# Redesigning a minibinder against a TetR-type protein

The target is an HTH tetR-type domain-containing protein from Spirochaetia.

Target sequence: MNIPSEVSLRDPDITRKCILDAALKLFSQKGYHGTNVPDVAQEAAVGAGSIYRHFEDKQGLVNALYREWKEKFRKEIMIPMPDMNLSFRDQFLELWGRLWRFYRTNPNATVFLDVHAHGDYLRAECRELALRFEEDLQQWIKAGQQEKVLTNAPPFQLIAMVYGSFLGLVKQEQAGRPLKAGEIERSGDLAWRILEP

Starting binder sequence: DDERRKEAALSELYMALWFLQYLLRRLRRSGDGDSDRGIRQIREALNALREFARRYFRNSDGDDDVDRLLSRVRSFLRQLL

In silico complex, binder last:
Amino acid sequence: MNIPSEVSLRDPDITRKCILDAALKLFSQKGYHGTNVPDVAQEAAVGAGSIYRHFEDKQGLVNALYREWKEKFRKEIMIPMPDMNLSFRDQFLELWGRLWRFYRTNPNATVFLDVHAHGDYLRAECRELALRFEEDLQQWIKAGQQEKVLTNAPPFQLIAMVYGSFLGLVKQEQAGRPLKAGEIERSGDLAWRILEP
Amino acid sequence: DDERRKEAALSELYMALWFLQYLLRRLRRSGDGDSDRGIRQIREALNALREFARRYFRNSDGDDDVDRLLSRVRSFLRQLL
């Protein structure tokens, strides 16, 4: 006799979200190798079998988490693109503000995406997503270099220096030195000097 | 998955349209003969993207055609930028 479909089962979408929220917390704090499936199950208040059913294994879990947050990050930073009538400086300052809004809304995701960016456990889909995001940024830099309003250093270096400065400030804030709104604006002015000719 | 795939395609379309529109404005400012050829190429790419977007959002045929078009436009942008 089959159990009727309305028998009380957990909503799969809610269970999946609970698992991903727990995984975000633990992977951001402990990294990939410091986190195991039983810890995620305990944090999410689910059985480990539920995690294996949704994500197959730890690698599947971290890849699903990375894909979801990297897609959200790219969308929130780049879409819609700043008004092209703005100067490149003002476009940059808008993008800088979006980075800070994303961090303030999603501090664990910001740390998670940084910690796991180069993990050898990331699969091709995650790596391709990261490459597409970097290509968007490089195209923006190349456009500004063609206008002679950005320095002619290699775009990948400029991206690394600007984003590295952002992450450096995030680390200071998490160490108990939070930036005020005016300090965030001034930090954008300083970071812009990396891009100036 | 279908919704995620459509949202990803829409994101790629917005990025491509922004950069093509930017290049068109830049080439119009320069005004030389090489700019005229570039302007025609960019307008053709914009028209192809707009035509395909119109068809894509009105019927489900052409998921492979969207990816092929976006790949061509991204390759074109790499050559110009």

All structures and outcomes here are computed predictions, and nothing about binding has been measured.

## Trial 1: alanine 8 to serine, methionine 15 to phenylalanine, glutamate 51 to aspartate

Together, these binder mutations are predicted to stabilize the complex. On the binder's first helix, Ala8 has no steady contact, whereas Ser8 hydrogen bonds to target Arg74 and Arg132 and, through its backbone, to Glu71. Phe15 keeps the methionine's contacts with target Met78, Met81 and Asp136 and trades Ile79 for Gln139, a largely nonpolar patch that plausibly suits a ring. Position 51, on the second helix, stays out of the interface.

The binder also shifts: its Leu10, Ser11 and Tyr14 gain contacts, while Trp18 and Phe19 lose some. No single mutation can take the credit, and all three enter the current lead.

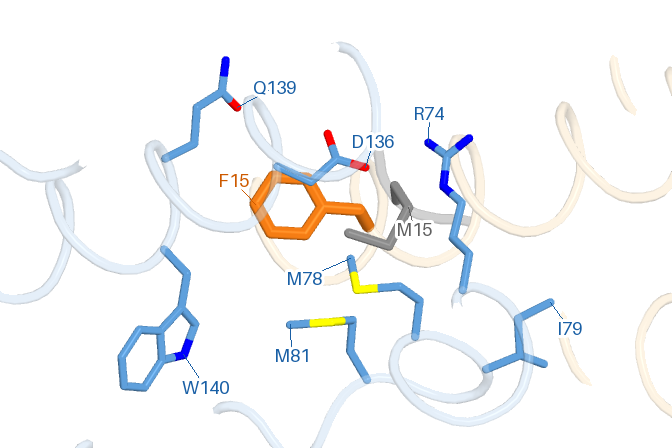
Methionine 15 to phenylalanine near target Met78, Met81, Asp136 and Gln139, with the old side chain gray, the new one orange and target residues blue. These views use one predicted model apiece and draw its polar contacts as dashes; the text goes by what most predictions agree on, which may be fewer bonds.

## Trial 2: phenylalanine 19 to methionine, arginine 72 to tryptophan

This pair is predicted to destabilize the complex, so it is dropped. Met19 rests against target Gln139, which Phe19 only grazes, but on the third helix Trp72 loses the arginine's contact with target Pro80. Binder Leu10 and Ser11 also lose contacts, while Arg4 and Trp18 gain some. Either mutation could be responsible.

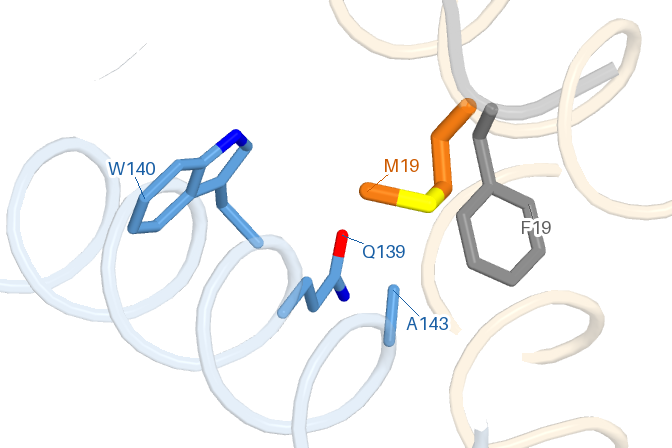
Phenylalanine 19 to methionine, with target Gln139, Trp140 and Ala143.

## Trial 3: arginine 4 to leucine

Leucine here is predicted to stabilize the complex and joins the current lead. Near the start of the first helix, Arg4 holds its positive charge close to target Arg16 and Arg67. Leu4 instead lies against target Arg67, Glu68 and Glu71. It probably helps by removing repulsion while covering the nonpolar stems of these charged side chains.

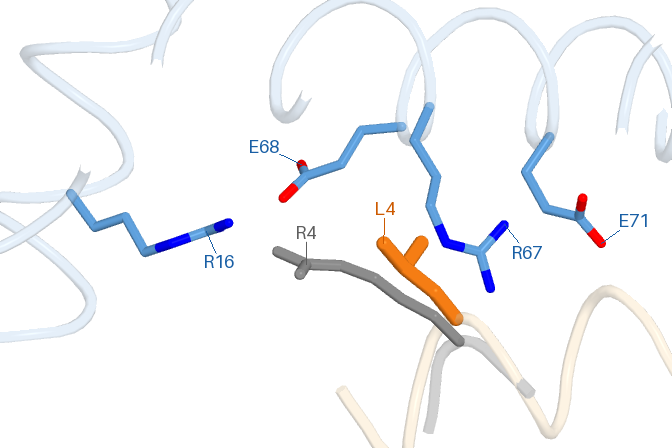
Arginine 4 to leucine, with target Arg16, Arg67, Glu68 and Glu71.

## Trial 4: glutamate 7 to arginine, tyrosine 22 to phenylalanine, arginine 25 to lysine

The three mutations are predicted to destabilize the complex sharply and are discarded. Glu7 lies against target Glu71, which Arg7 hardly reaches despite its opposite charge. Without a hydroxyl, Phe22 loses the hydrogen bonds to target Glu147 and the Ala143 backbone, and it exchanges Met84 for Phe88. Lys25 gives up the arginine's hydrogen bond to the target Met84 backbone. With several contacts weakening along the first helix, the cause cannot be singled out.

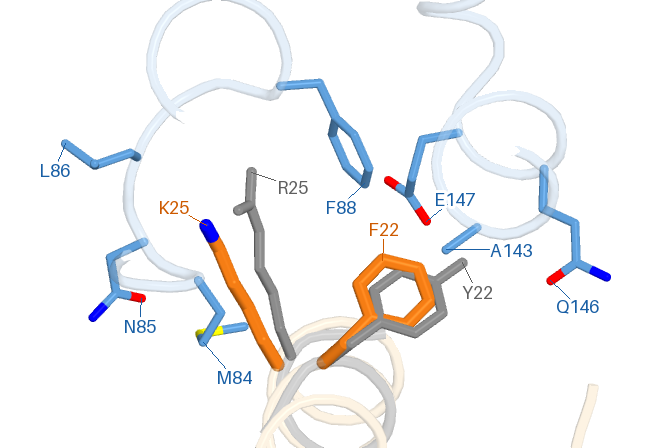
Tyrosine 22 to phenylalanine and arginine 25 to lysine, with target Met84, Phe88, Ala143 and Glu147.

## Trial 5: arginine 5 to lysine, leucine 10 to tyrosine

These mutations are predicted to destabilize the complex severely, and the current lead stands. Beforehand, Arg5 just brushes target Arg67 and Leu10 sits against target Ile79. A bulkier, more polar tyrosine may fit poorly there, but the mutant has no reliable placement on the target from which to judge.

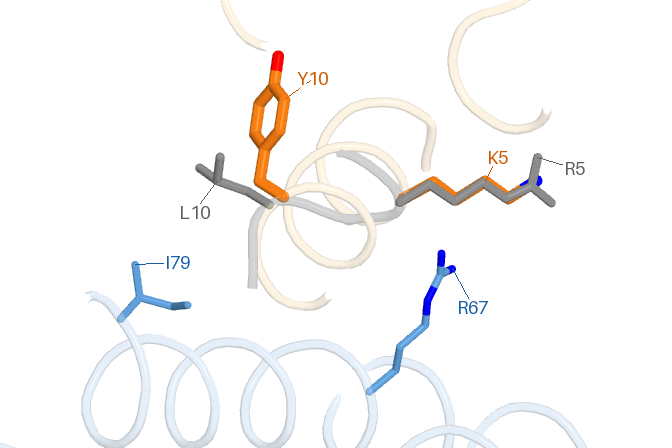
Leucine 10 to tyrosine and arginine 5 to lysine, with target Arg67 and Ile79.

## Trial 6: serine 11 to valine, arginine 68 to alanine, arginine 72 to glutamate

Predicted stability is about the same, so nothing is carried forward. Val11 extends the serine's contacts with target Arg74 and Met78 to Lys75 and Ile79. Meanwhile, binder positions 68 and 72 both let go of target Pro80. Gains and losses may cancel, or each may matter little.

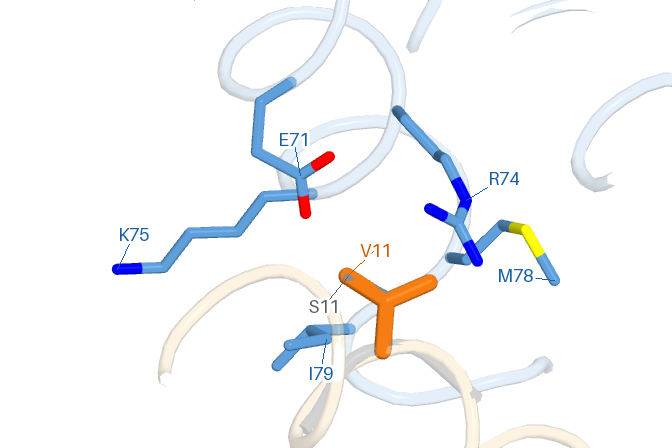
Serine 11 to valine, with target Arg74, Lys75, Met78 and Ile79.

## Trial 7: tyrosine 22 to phenylalanine, arginine 50 to lysine

A large destabilization of the complex is predicted, and the pair is set aside. Phe22 cannot make the tyrosine's side-chain hydrogen bonds to target Ala143 and Glu147, while Arg50, on the second helix, has no steady contact to lose. The mutant's position is too uncertain to show which mutation matters.

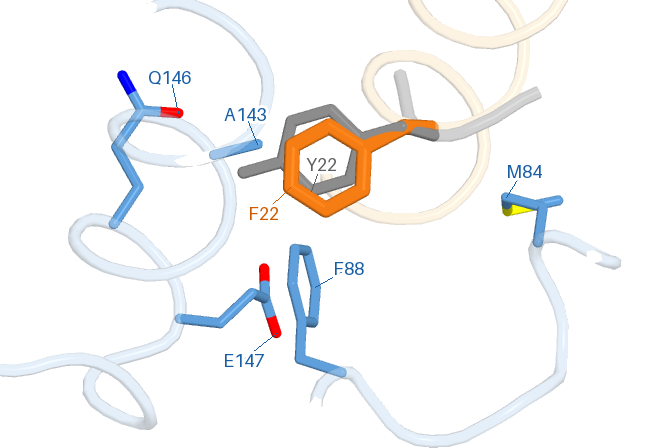
Tyrosine 22 to phenylalanine, with target Met84, Phe88, Ala143 and Glu147.

## Trial 8: glutamate 7 to isoleucine, tyrosine 22 to phenylalanine

This combination is predicted to stabilize the complex, and both mutations enter the current lead. Ile7 removes a negative charge beside target Glu71 and lies against both Glu71 and Lys75, plausibly covering their nonpolar stems. Phe22 again lacks the hydrogen bonds but touches target Met84, Ala143, Gln146 and Glu147. Nearby, binder Arg26 gains a hydrogen bond to the target Gln146 backbone.

Phe22 also appears in two much poorer designs, so its effect may depend on its partners. The tyrosine hydroxyl is dispensable here, but that does not show that removing it helps.

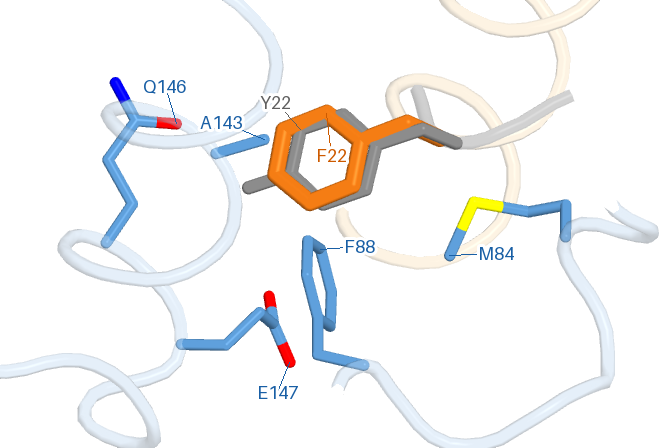
Tyrosine 22 to phenylalanine, with target Met84, Ala143, Gln146 and Glu147.

## Trial 9: leucine 20 to methionine, leucine 49 to threonine

The pair is predicted to destabilize the complex greatly and is not kept. Neither position steadily touches the target before or after, although binder Phe22 and Arg26 lose their contacts with target Gln146. The interface explains little here. Replacing the leucines may disturb how the binder's first and second helices fit together.

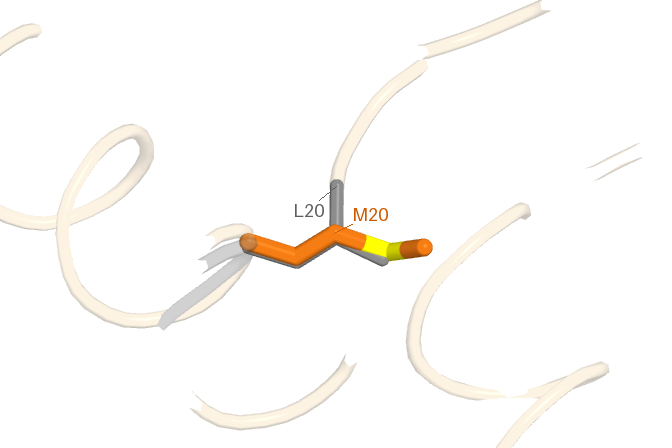
Leucine 20 to methionine, with no target residue near enough to draw.

## Trial 10: leucine 10 to methionine, phenylalanine 19 to valine

These mutations are predicted to destabilize the complex substantially, so the current lead remains. Met10 still meets target Ile79, and Val19, like the phenylalanine, only skims target Gln139. Elsewhere, binder Trp18 loses a hydrogen bond to target Gln91, and Phe22 trades target Gln146 for Phe88. The smaller valine might support these neighbors less well, but the contacts leave the cause open.

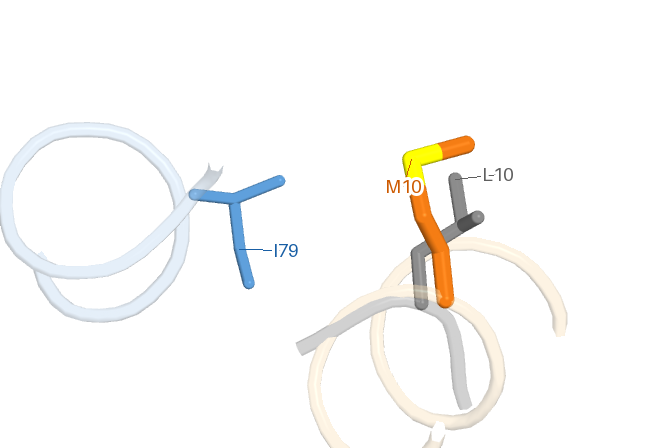
Leucine 10 to methionine, with target Ile79.

## Trial 11: arginine 29 to glutamate

Reversing this charge is predicted to destabilize the complex, and the arginine stays. At the far end of the first helix, Arg29 forms a salt bridge with target Glu147. Glu29 puts two negative charges side by side, so attraction most likely turns into repulsion.

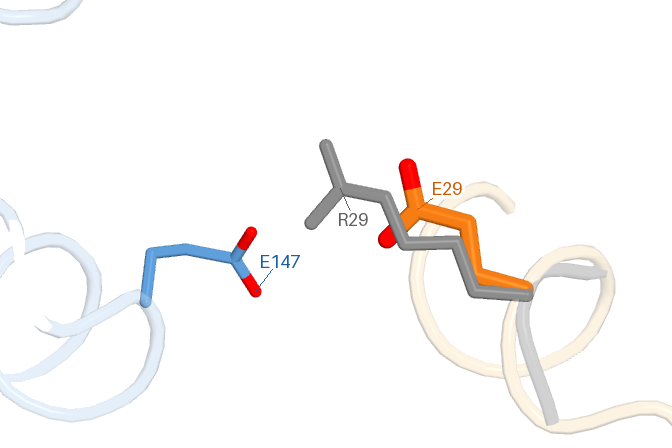
Arginine 29 to glutamate, with target Glu147.

## Trial 12: glutamate 12 to serine

The complex is predicted to be about equally stable, and the mutation is not adopted. Glu12 forms salt bridges with target Arg74 and Arg132, whereas Ser12 makes only a hydrogen bond to Arg74. Salt bridges exposed to water often contribute little net stability, which may explain the tolerance.

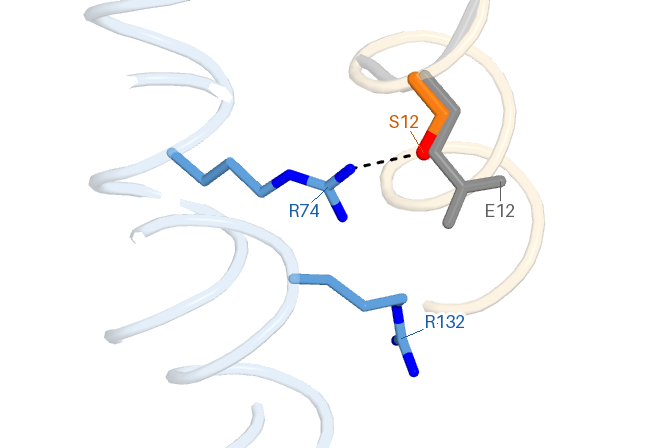
Glutamate 12 to serine, with target Arg74 and Arg132.

## Trial 13: serine 11 to alanine, arginine 25 to lysine

No appreciable change in stability is predicted, and the current lead holds. Ala11 keeps the contacts with target Arg74 and Met78 and adds Ile79. Lys25 loses the hydrogen bond to the target Met84 backbone, and binder Ser8 and Arg26 each lose one too. Lys25 is tolerated in this setting, so it is unlikely to explain trial 4 alone.

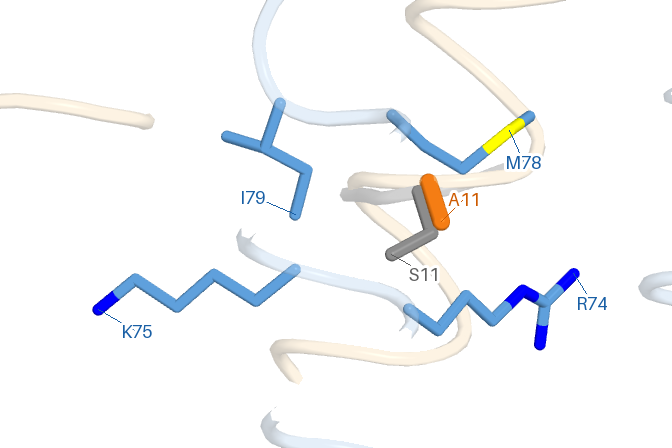
Serine 11 to alanine, with target Arg74, Met78 and Ile79.

## Trial 14: glutamate 12 to serine, arginine 25 to lysine, leucine 80 to valine

These three leave predicted stability roughly unchanged, and none is retained. Ser12 again swaps its salt bridges for a hydrogen bond to target Arg74, and Lys25 only brushes target Met84. Position 80, at the end of the third helix, has no steady contact either way. The polar contacts given up appear to be expendable.

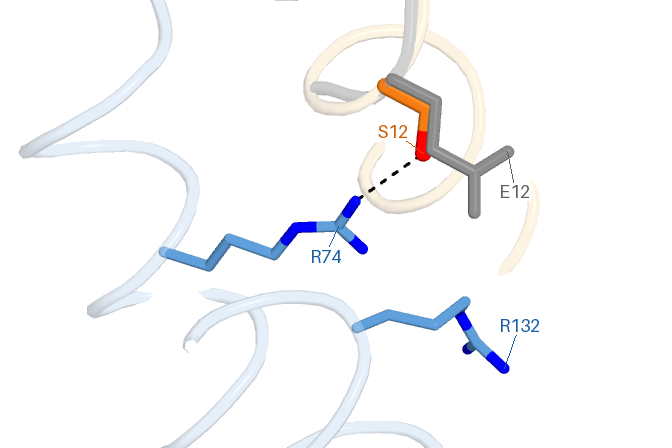
Glutamate 12 to serine, with target Arg74 and Arg132.

## Trial 15: serine 11 to alanine, glutamate 12 to serine

The predicted effect on the complex is negligible, so the current lead stays. Ala11 adds contact with target Ile79, and Ser12 holds target Arg74 but releases Arg132. Binder Ser8 picks up a hydrogen bond to that arginine, perhaps compensating in part.

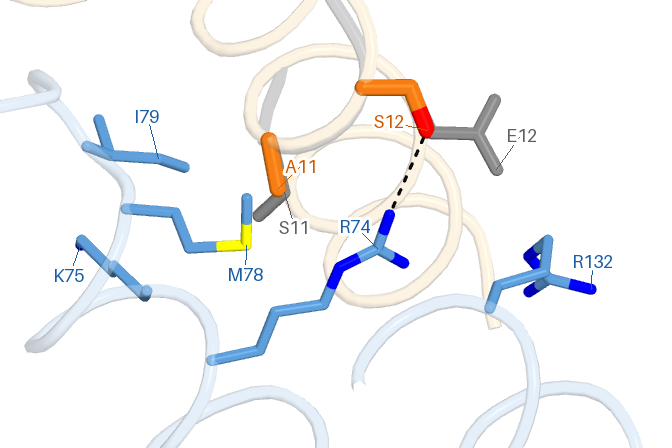
Serine 11 to alanine and glutamate 12 to serine, with target Arg74, Met78, Ile79 and Arg132.

## Trial 16: aspartate 1 to serine

Serine is predicted to leave the complex about as stable as before and is not kept. Asp1 forms a salt bridge with target Arg67, which Ser1 scarcely reaches. Chain ends tend to be mobile, so this pairing may be worth little.

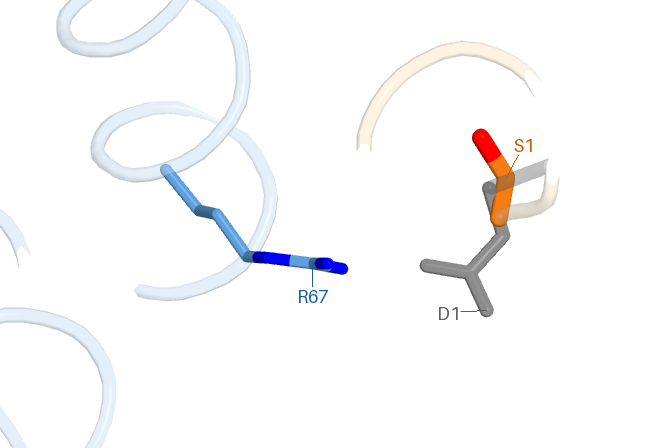
Aspartate 1 to serine, with target Arg67.

## Trial 17: arginine 68 to valine

This mutation is predicted to destabilize the complex and is dropped. Arg68 reaches from the third helix to target Pro80, and Val68 does not. Yet alanine loses the same contact in trial 6 with no net cost. The other mutations may compensate there, or valine's branched side chain may suit a helix less well.

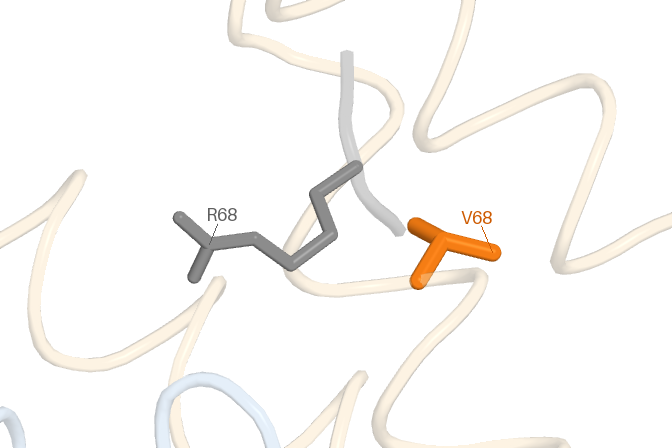
Arginine 68 to valine, with the old binder overlaid on the new pose and no target residue near enough to draw.

## The final design

The best design is the one from trial 8. It carries Leu4, Ile7, Ser8, Phe15, Phe22 and Asp51, has a confidently modelled interface, and is predicted to form a far more stable complex than the starting binder.

Final binder sequence: DDELRKISALSELYFALWFLQFLLRRLRRSGDGDSDRGIRQIREALNALRDFARRYFRNSDGDDDVDRLLSRVRSFLRQLL

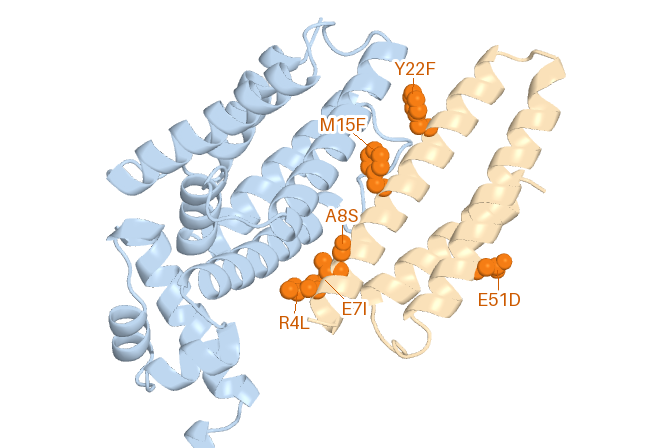
The whole final complex, with the target pale blue, the binder pale orange and side chains that differ from the start as orange spheres.

## What this target wants from a binder

The predictions favor a first helix with a nonpolar face and an aromatic center. Binder Phe15, Trp18 and Phe22 cover the target surface running from Met78, Met81 and Met84 to Trp140 and Ala143, while Leu10 and Tyr14 meet target Ile79. Near target Arg67, Glu71 and Lys75, aliphatic side chains are favored at binder positions 4 and 7, although only Leu4 is tested alone. Binder Ser8 supplies a hydrogen bond to target Glu71.

At the other end, the predictions favor a positive residue at binder position 29, facing target Glu147, and Arg68 over valine beside target Pro80. Binder positions 1, 11, 12 and 25 are more forgiving: serine serves at 1 and 12, and in combinations so do alanine or valine at 11 and lysine at 25.

Avoid a positive charge at position 4 and a negative one at 29. Be cautious about replacing binder Leu10, Phe19, Leu20 or Leu49, even where they make little contact with the target. Every design that changes them is predicted to be less stable, though always with a second mutation present.